Biochemist: What surface of the target does this minibinder cover? The target is a bacterial transcriptional regulator: MLGRTYDAQNCSIARALEVVGERWSLLIMRDAIFMGVTRFSDFQRRLGLAANILATRLDGFVAAGLMERRKYSEHPDHYEYLLTEKGRAIQPVLVALTMWGDRWAAPDGPPVVYEHAGCGGEIEQAITCSACAESLHPDHVVSRGEPQILPRPTASRRERPSARR

The starting binder has 74 residues: NSSEEQDKKDKKIVSIVKKLFELYKIMYLKGEISKDEFNELMNEAYNYALDNVKNAFFLDDASDAYVDVMREVQ

Backbone model:
Amino acid sequence: MLGRTYDAQNCSIARALEVVGERWSLLIMRDAIFMGVTRFSDFQRRLGLAANILATRLDGFVAAGLMERRKYSEHPDHYEYLLTEKGRAIQPVLVALTMWGDRWAAPDGPPVVYEHAGCGGEIEQAITCSACAESLHPDHVVSRGEPQILPRPTASRRERPSARR
Amino acid sequence: NSSEEQDKKDKKIVSIVKKLFELYKIMYLKGEISKDEFNELMNEAYNYALDNVKNAFFLDDASDAYVDVMREVQ
């Protein structure tokens, strides 16, 4: 079994990947969010993944608070997997991922089109600054802080040798 | 009345598949089969229900029984 955590990484991307970074995970979320899928057999039929893997993924989403396993009938008991607010909040991440995929991984053009439900318009995403409200070029987003926890002490600096004059 | 006949067939398939889930659980917990063998047998039984049960109500019964066993043996 591959490791389930990124213990040497101190960053929110690593924490998110621990929840949604396994194979099939974001496709299951896609079908829940955009296709309204809630039932185990419907997820399996649409995606074709092995049933044991699907069970593991859904249980993980319930444990992480992305979904709730809710009884919708009795005698016999039947269950649905319903998105929580936390689970639905992944939607913008999926839109960003598909836009990247459409540009860089769709040689025959976008296979699925995402549109505004109101007017049918194309979806755009922008990064804006909370202080100045400007839309930002990606090169103007910088980070602060160290995302990696080093396994042991190494050299305390890295200096480019001076060009000889 | 073909729907009643199909429902009887669906119920029988689901009943058999649920018994297989319980058998495989017992075999796994006794150490008679490996985790990989258990998953393969469970998936084969579930896929049989998926392919042959026509009424989604009964398929949901098989699906929830499958999940219950998988959660029990985690």
């Amino acid at each position: 079994m591959l490791g389930r955590t990124y213990d040497a990484q101190n960053c929110s991307i690593a924490r998110a990947l621990e929840v949604v970074g396994e194979r099939w995970s974001l496709l299951i979320m896609r079908d829940a969010i955009f296709m309204g899928v809630t039932r185990f057999s419907d997820f399996q039929r649409r995606l074709g993944l092995a049933a044991n893997i699907l069970a593991t993924r859904l249980d993980g989403f319930v444990a992480a608070g992305l979904m709730e396993r809710r009884k919708y009938s009795e005698h016999p008991d039947h269950y649905e997997y319903l998105l929580t607010e936390k689970g639905r909040a992944i939607q913008p991440v999926l839109v960003a991922l598909t836009m990247w995929g459409d540009r860089w991984a769709a040689p025959d053009g976008p296979p699925v089109v995402y549109e505004h439900a109101g007017c049918g318009g194309e979806i755009e995403q922008a990064i804006t600054c909370s202080a100045c409200a400007e839309s930002l070029h990606p090169d103007h987003v910088v980070s602060r802080g160290e995302p990696q926890i080093l396994p042991r002490p190494t050299a305390s600096r890295r200096e480019r040798p001076s060009a000889r004059r | 009345n073909s729907s009643e006949e199909q429902d009887k067939k669906d119920k029988k398939i689901v009943s058999i598949v649920k018994k297989l889930f319980e058998l495989y659980k017992i075999m796994y917990l006794k150490g008679e089969i490996s985790k990989d063998e258990f998953n393969e047998l469970m998936n084969e039984a579930y896929n049989y229900a998926l392919d042959n049960v026509k009424n989604a109500f009964f398929l949901d019964d098989a699906s929830d029984a499958y999940v219950d066993v998988m959660r029990e043996v985690q």

Structural biologist: Its second and third helices cover a helical patch of the target around Phe40, Ala51 and Asn52, along with nearby strands and a loop bearing Tyr72, His78 and Tyr79. All the structures and outcomes here come from computation, and none from experiment.

Biochemist: What does L59I do, in the binder's third helix?

Structural biologist: Predicted binding is improved, and this mutant becomes the incumbent, the design on which further swaps are made. Leu59 rests against target Ser41, whereas isoleucine only grazes Ser41 and Arg45. Binder Asp61 also loses a backbone hydrogen bond to target His78, so the contacts don't explain the gain.

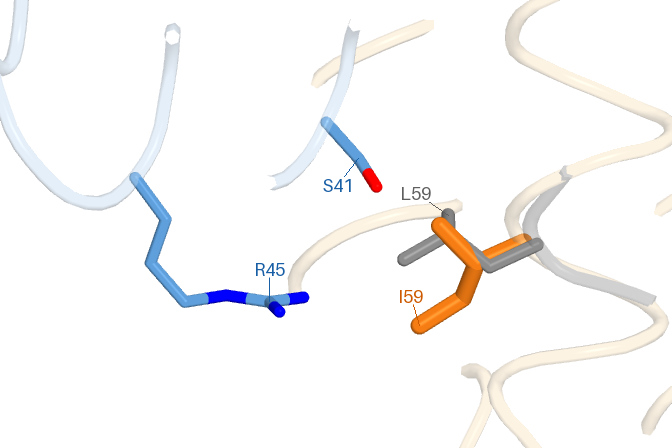
L59I beside target Ser41 and Arg45, with the old side chain gray, the new one orange and target residues blue. Only one of the repeated predictions is pictured each time, with dashes for its possible hydrogen bonds; the description keeps to bonds found in a majority of the models.

Biochemist: And N43Y, in the second helix?

Structural biologist: It ranks far lower. Binder Asn43 nestles against target Asn52 and hydrogen-bonds to both its backbone and its side chain. With tyrosine, the binder can't be placed reliably. The ring may be too bulky for that close polar fit.

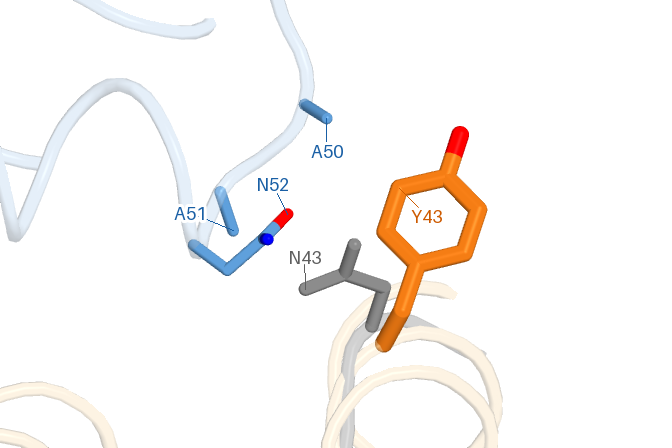
N43Y with target Ala50, Ala51 and Asn52.

Biochemist: What about removing a hydroxyl from the third helix with Y66F?

Structural biologist: Predicted binding is essentially unchanged, so the incumbent stays. Phenylalanine gives up the hydrogen bond to the backbone of target Asn52 but still lies against Phe40, Ala51 and Asn52. The ring appears to matter more than its hydroxyl.

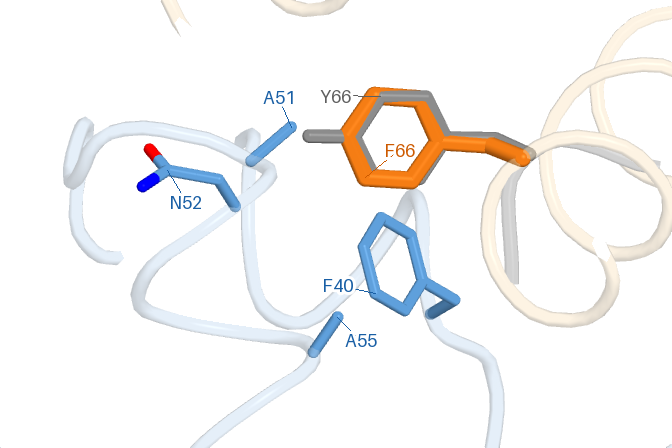
Y66F among target Phe40, Ala51, Asn52 and Ala55.

Biochemist: How does N43S fare?

Structural biologist: It is predicted to destabilize the complex greatly. Serine is polar, but probably too short to reach target Asn52 as asparagine does, and it makes no lasting contact. Elsewhere, binder Asn39 loses touch with Asn52, and binder Asp60 with target Tyr72 and His78.

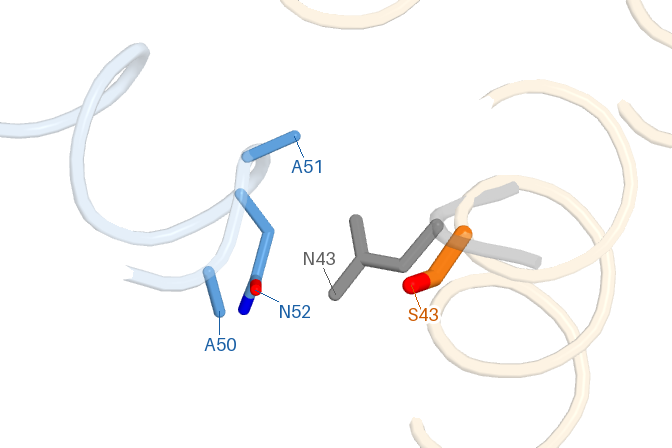
N43S near target Ala50, Ala51 and Asn52.

Biochemist: And leucine there, N43L?

Structural biologist: Predicted binding is sharply reduced. Leucine is close to asparagine in size and does touch target Ala51 and Asn52, but its side chain can't form hydrogen bonds. The same contacts of binder Asn39 and Asp60 disappear too. Filling the space seems to be insufficient.

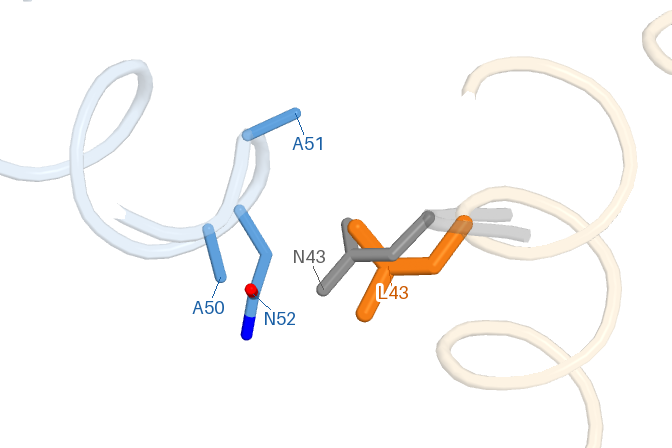
N43L alongside target Ala50, Ala51 and Asn52.

Biochemist: What happens with D60T, in the third helix?

Structural biologist: That mutant ranks lower. Binder Asp60 forms a salt bridge with target Arg39, hydrogen-bonds to Tyr72 and leans on His78. Threonine retains only the His78 contact, so the missing polar links plausibly account for the drop.

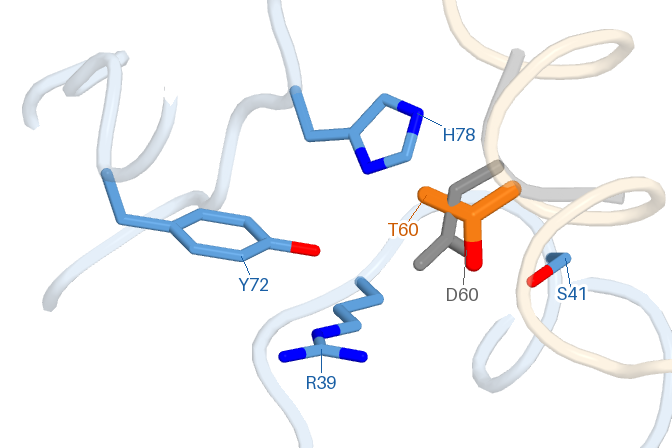
D60T with target Arg39, Ser41, Tyr72 and His78.

Biochemist: Suppose N39H and N43Q come together in the second helix?

Structural biologist: The pair ranks far lower. His39 touches target Asn52 much as Asn39 does. Gln43 retains an amide but is one methylene longer, and it bonds to the backbone of target Ala51 instead of to Asn52. That shift could be costly, though this mutant alone can't separate the swaps.

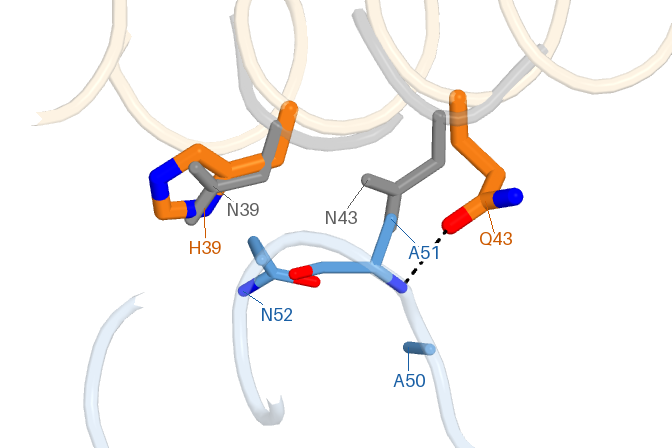
N39H and N43Q with target Ala50, Ala51 and Asn52.

Biochemist: What does removing a charge with D60N do?

Structural biologist: It leaves predicted binding about the same, and isn't kept. Asn60 loses the aspartate's contacts with target Arg39, Tyr72 and His78, but finds a hydrogen bond to Ser41. The salt bridge therefore looks dispensable, perhaps provided another polar link replaces it, which threonine doesn't supply.

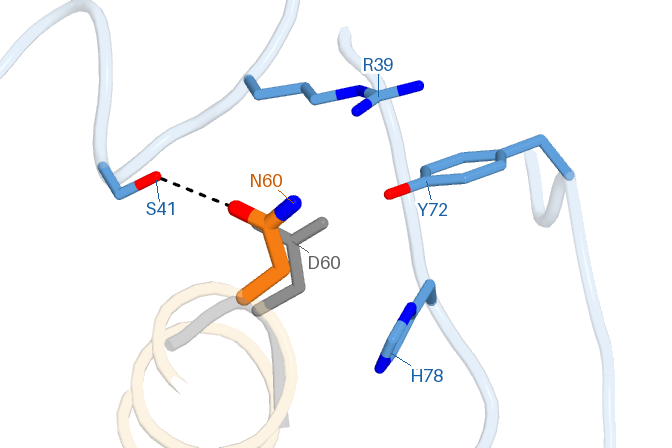
D60N amid target Arg39, Ser41, Tyr72 and His78.

Biochemist: How about F57Y combined with Y66F?

Structural biologist: They rank about level with the incumbent, which stays. Early in the third helix, binder Phe57 touches target Pro76 and His78, while tyrosine there touches only His78. Phe66 again preserves the ring contacts without the hydrogen bond.

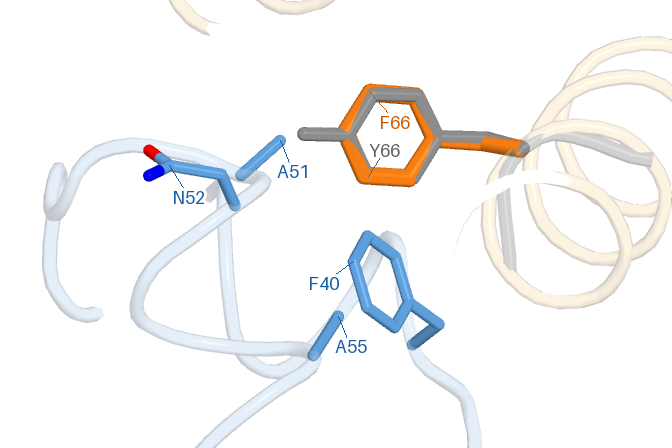
Y66F with target Phe40, Ala51, Asn52 and Ala55.

Biochemist: And Y46W with S63T?

Structural biologist: Predicted binding is greatly reduced. From the binder's second helix, Tyr46 covers target Phe40 and Ala51, and tryptophan adds Ser41. From the third, Thr63 meets Phe40 as serine does. However, binder Asp64 loses its bond to the backbone of target Tyr79, and binder Tyr66 its packing against Asn52. Extra bulk around Phe40 may disturb the fit, through either swap or both.

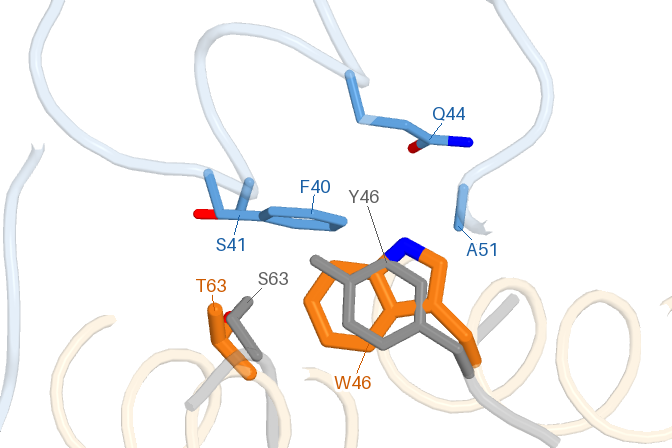
Y46W and S63T around target Phe40, Ser41, Gln44 and Ala51.

Biochemist: What comes of Y66Q plus R71Y?

Structural biologist: This mutant ranks far lower, and yields no trustworthy arrangement of the complex. It removes both the ring that sits on target Phe40, Ala51 and Asn52 and the arginine, late in the third helix, that pairs with target Asp59. Either loss might be responsible.

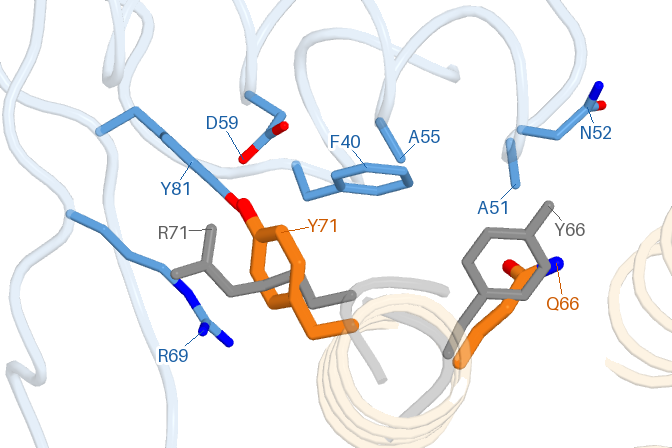
Y66Q and R71Y with target residues including Phe40, Asn52, Asp59 and Arg69.

Biochemist: What about D64Q, midway along the third helix?

Structural biologist: It is predicted to stabilize the complex, and joins Ile59 in the incumbent. Glutamine keeps the aspartate's hydrogen bond to the backbone of target Tyr79, though not its packing against His78 and Tyr79. Binder Asp68 also loses a salt bridge to target Arg69. The contacts offer no clear explanation, but a neutral amide may be cheaper to shield from water than a carboxylate.

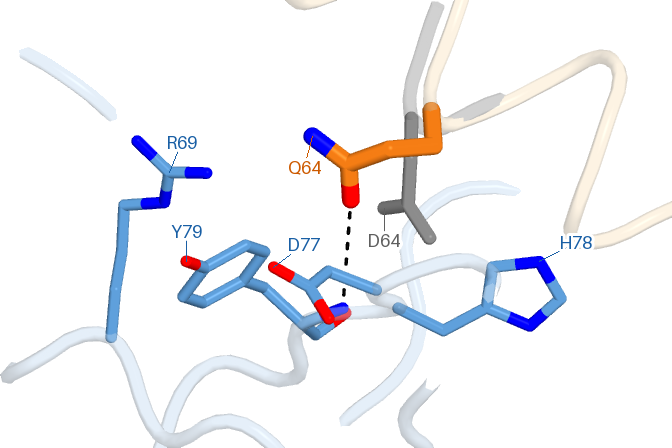
D64Q beside target Arg69, Asp77, His78 and Tyr79.

Biochemist: What does S63T do by itself?

Structural biologist: Predicted binding is reduced. Either residue touches target Phe40, but with threonine, binder Tyr66 again stops packing against target Asn52, while binder Asn47 gains a hydrogen bond to target Gln44. I infer that one added methyl group shifts how the helices sit.

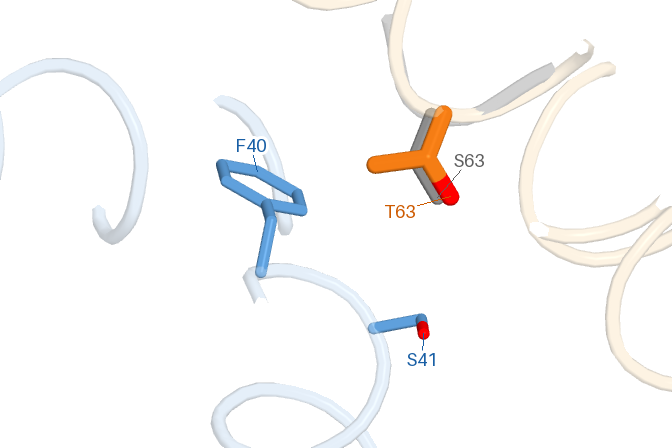
S63T next to target Phe40 and Ser41.

Biochemist: And N39H alone?

Structural biologist: The ranking hardly moves, so Asn39 stays. Histidine maintains the contact with target Asn52 and adds a hydrogen bond to it, without evident benefit. This points to N43Q as the likely liability in the earlier pair.

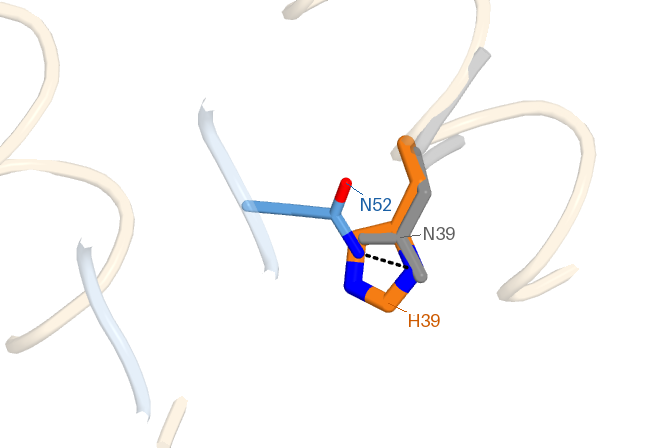
N39H beside target Asn52.

Biochemist: How do I59T and D60H fare together?

Structural biologist: They are predicted to destabilize the complex markedly. Thr59, like isoleucine, only brushes target Ser41 and Arg45. His60 hydrogen-bonds to target Arg39 and Ser41, giving up the salt bridge and the Tyr72 and His78 contacts. A bond to Ser41 is thus no guarantee: the larger ring may fit poorly, or the swap at 59 may carry its own cost.

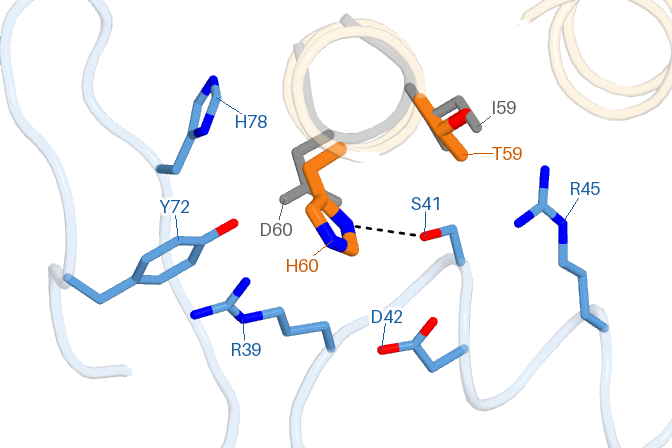
I59T and D60H with target Arg39, Ser41, Asp42, Arg45, Tyr72 and His78.

Biochemist: What about L50M with Y66F?

Structural biologist: Predicted binding is improved, and both swaps enter the incumbent. In the second helix, Leu50 offers a backbone hydrogen bond to target Arg45, whereas the flexible methionine settles against Ser41 and Arg45. Phe66 holds the usual ring contacts. Binder Tyr46 now also reaches target Gln44, and binder Asp60 bonds to Ser41. Since Y66F is neutral in an earlier background, methionine is the likelier contributor, but it is never tested alone.

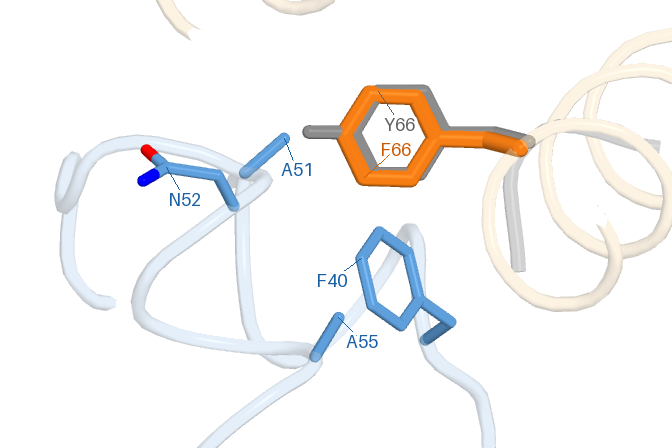
Y66F set against target Phe40, Ala51, Asn52 and Ala55.

Biochemist: What is the effect of F57H?

Structural biologist: Predicted binding is practically unchanged, and Phe57 remains. Like tyrosine, histidine keeps the contact with target His78 and lets go of Pro76, suggesting that the proline contact contributes little.

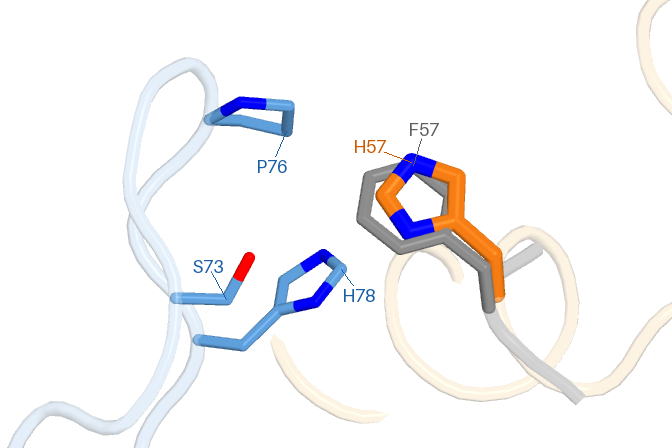
F57H near target Ser73, Pro76 and His78.

Biochemist: And I59Y with D60R?

Structural biologist: That pair ranks far lower, with no dependable placement on the target. Arginine would put a positive charge where Asp60 pairs with target Arg39, and tyrosine would add bulk near Ser41 and Arg45. Repulsion and crowding are both plausible.

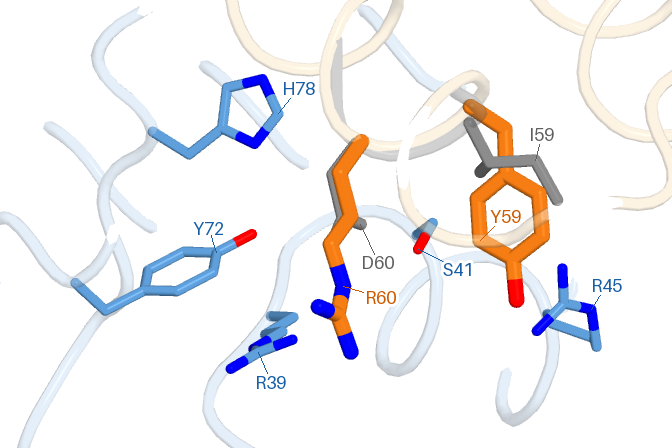
I59Y and D60R laid onto the earlier design's pose, with target Arg39, Ser41, Arg45, Tyr72 and His78.

Biochemist: How does S63Y compare?

Structural biologist: Predicted binding is strongly reduced. Tyrosine keeps serine's contact with target Phe40 and adds packing and a hydrogen bond with Tyr81. Meanwhile, binder Asp60 loses its links to target Arg39 and Ser41, and binder Gln64 its bond to the Tyr79 backbone. As with threonine, a larger residue here seems to dislodge its neighbours.

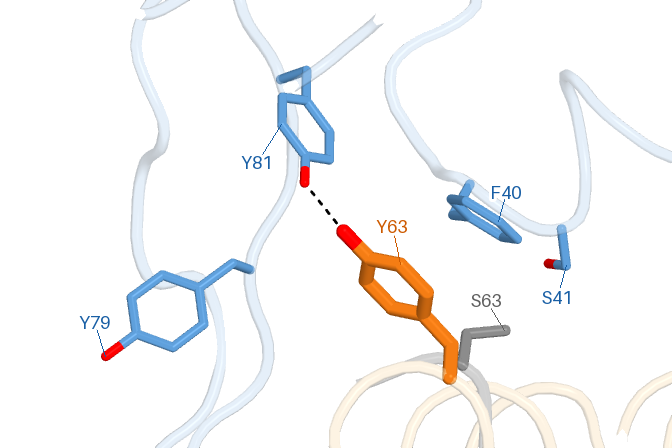
S63Y among target Phe40, Ser41, Tyr79 and Tyr81.

Biochemist: Which design ranks highest overall?

Structural biologist: The one carrying L50M, L59I, D64Q and Y66F. It ranks far higher than the start, and its interface is predicted with confidence. Its sequence is: NSSEEQDKKDKKIVSIVKKLFELYKIMYLKGEISKDEFNELMNEAYNYAMDNVKNAFFIDDASQAFVDVMREVQ

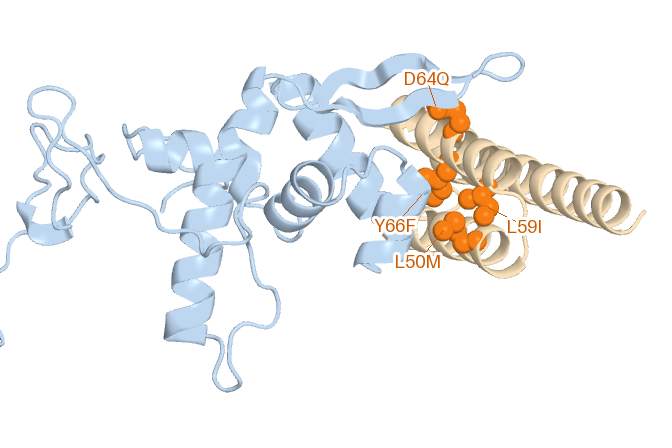
The whole final complex, with the target pale blue, the binder pale orange and side chains that differ from the start as orange spheres.

Biochemist: So what does this target want from a binder?

Structural biologist: The predictions favor asparagine at binder position 43, bonded to both the backbone and side chain of target Asn52. Around target Phe40 and Ala51, they favor Tyr46, an aromatic ring at 66 with or without a hydroxyl, and a small serine at 63. Position 60 suits aspartate or asparagine, and 64 suits glutamine reaching the target's Tyr79 backbone. Near target Ser41 and Arg45, they prefer isoleucine to leucine at 59, and methionine at 50, at least alongside Phe66. Positions 39 and 57 both tolerate histidine.

They disfavor replacing Asn43, enlarging Ser63 or putting threonine at 60. Histidine or arginine at 60, tryptophan at 46, and losing the ring at 66 along with Arg71 also look risky, although that evidence comes only from paired swaps.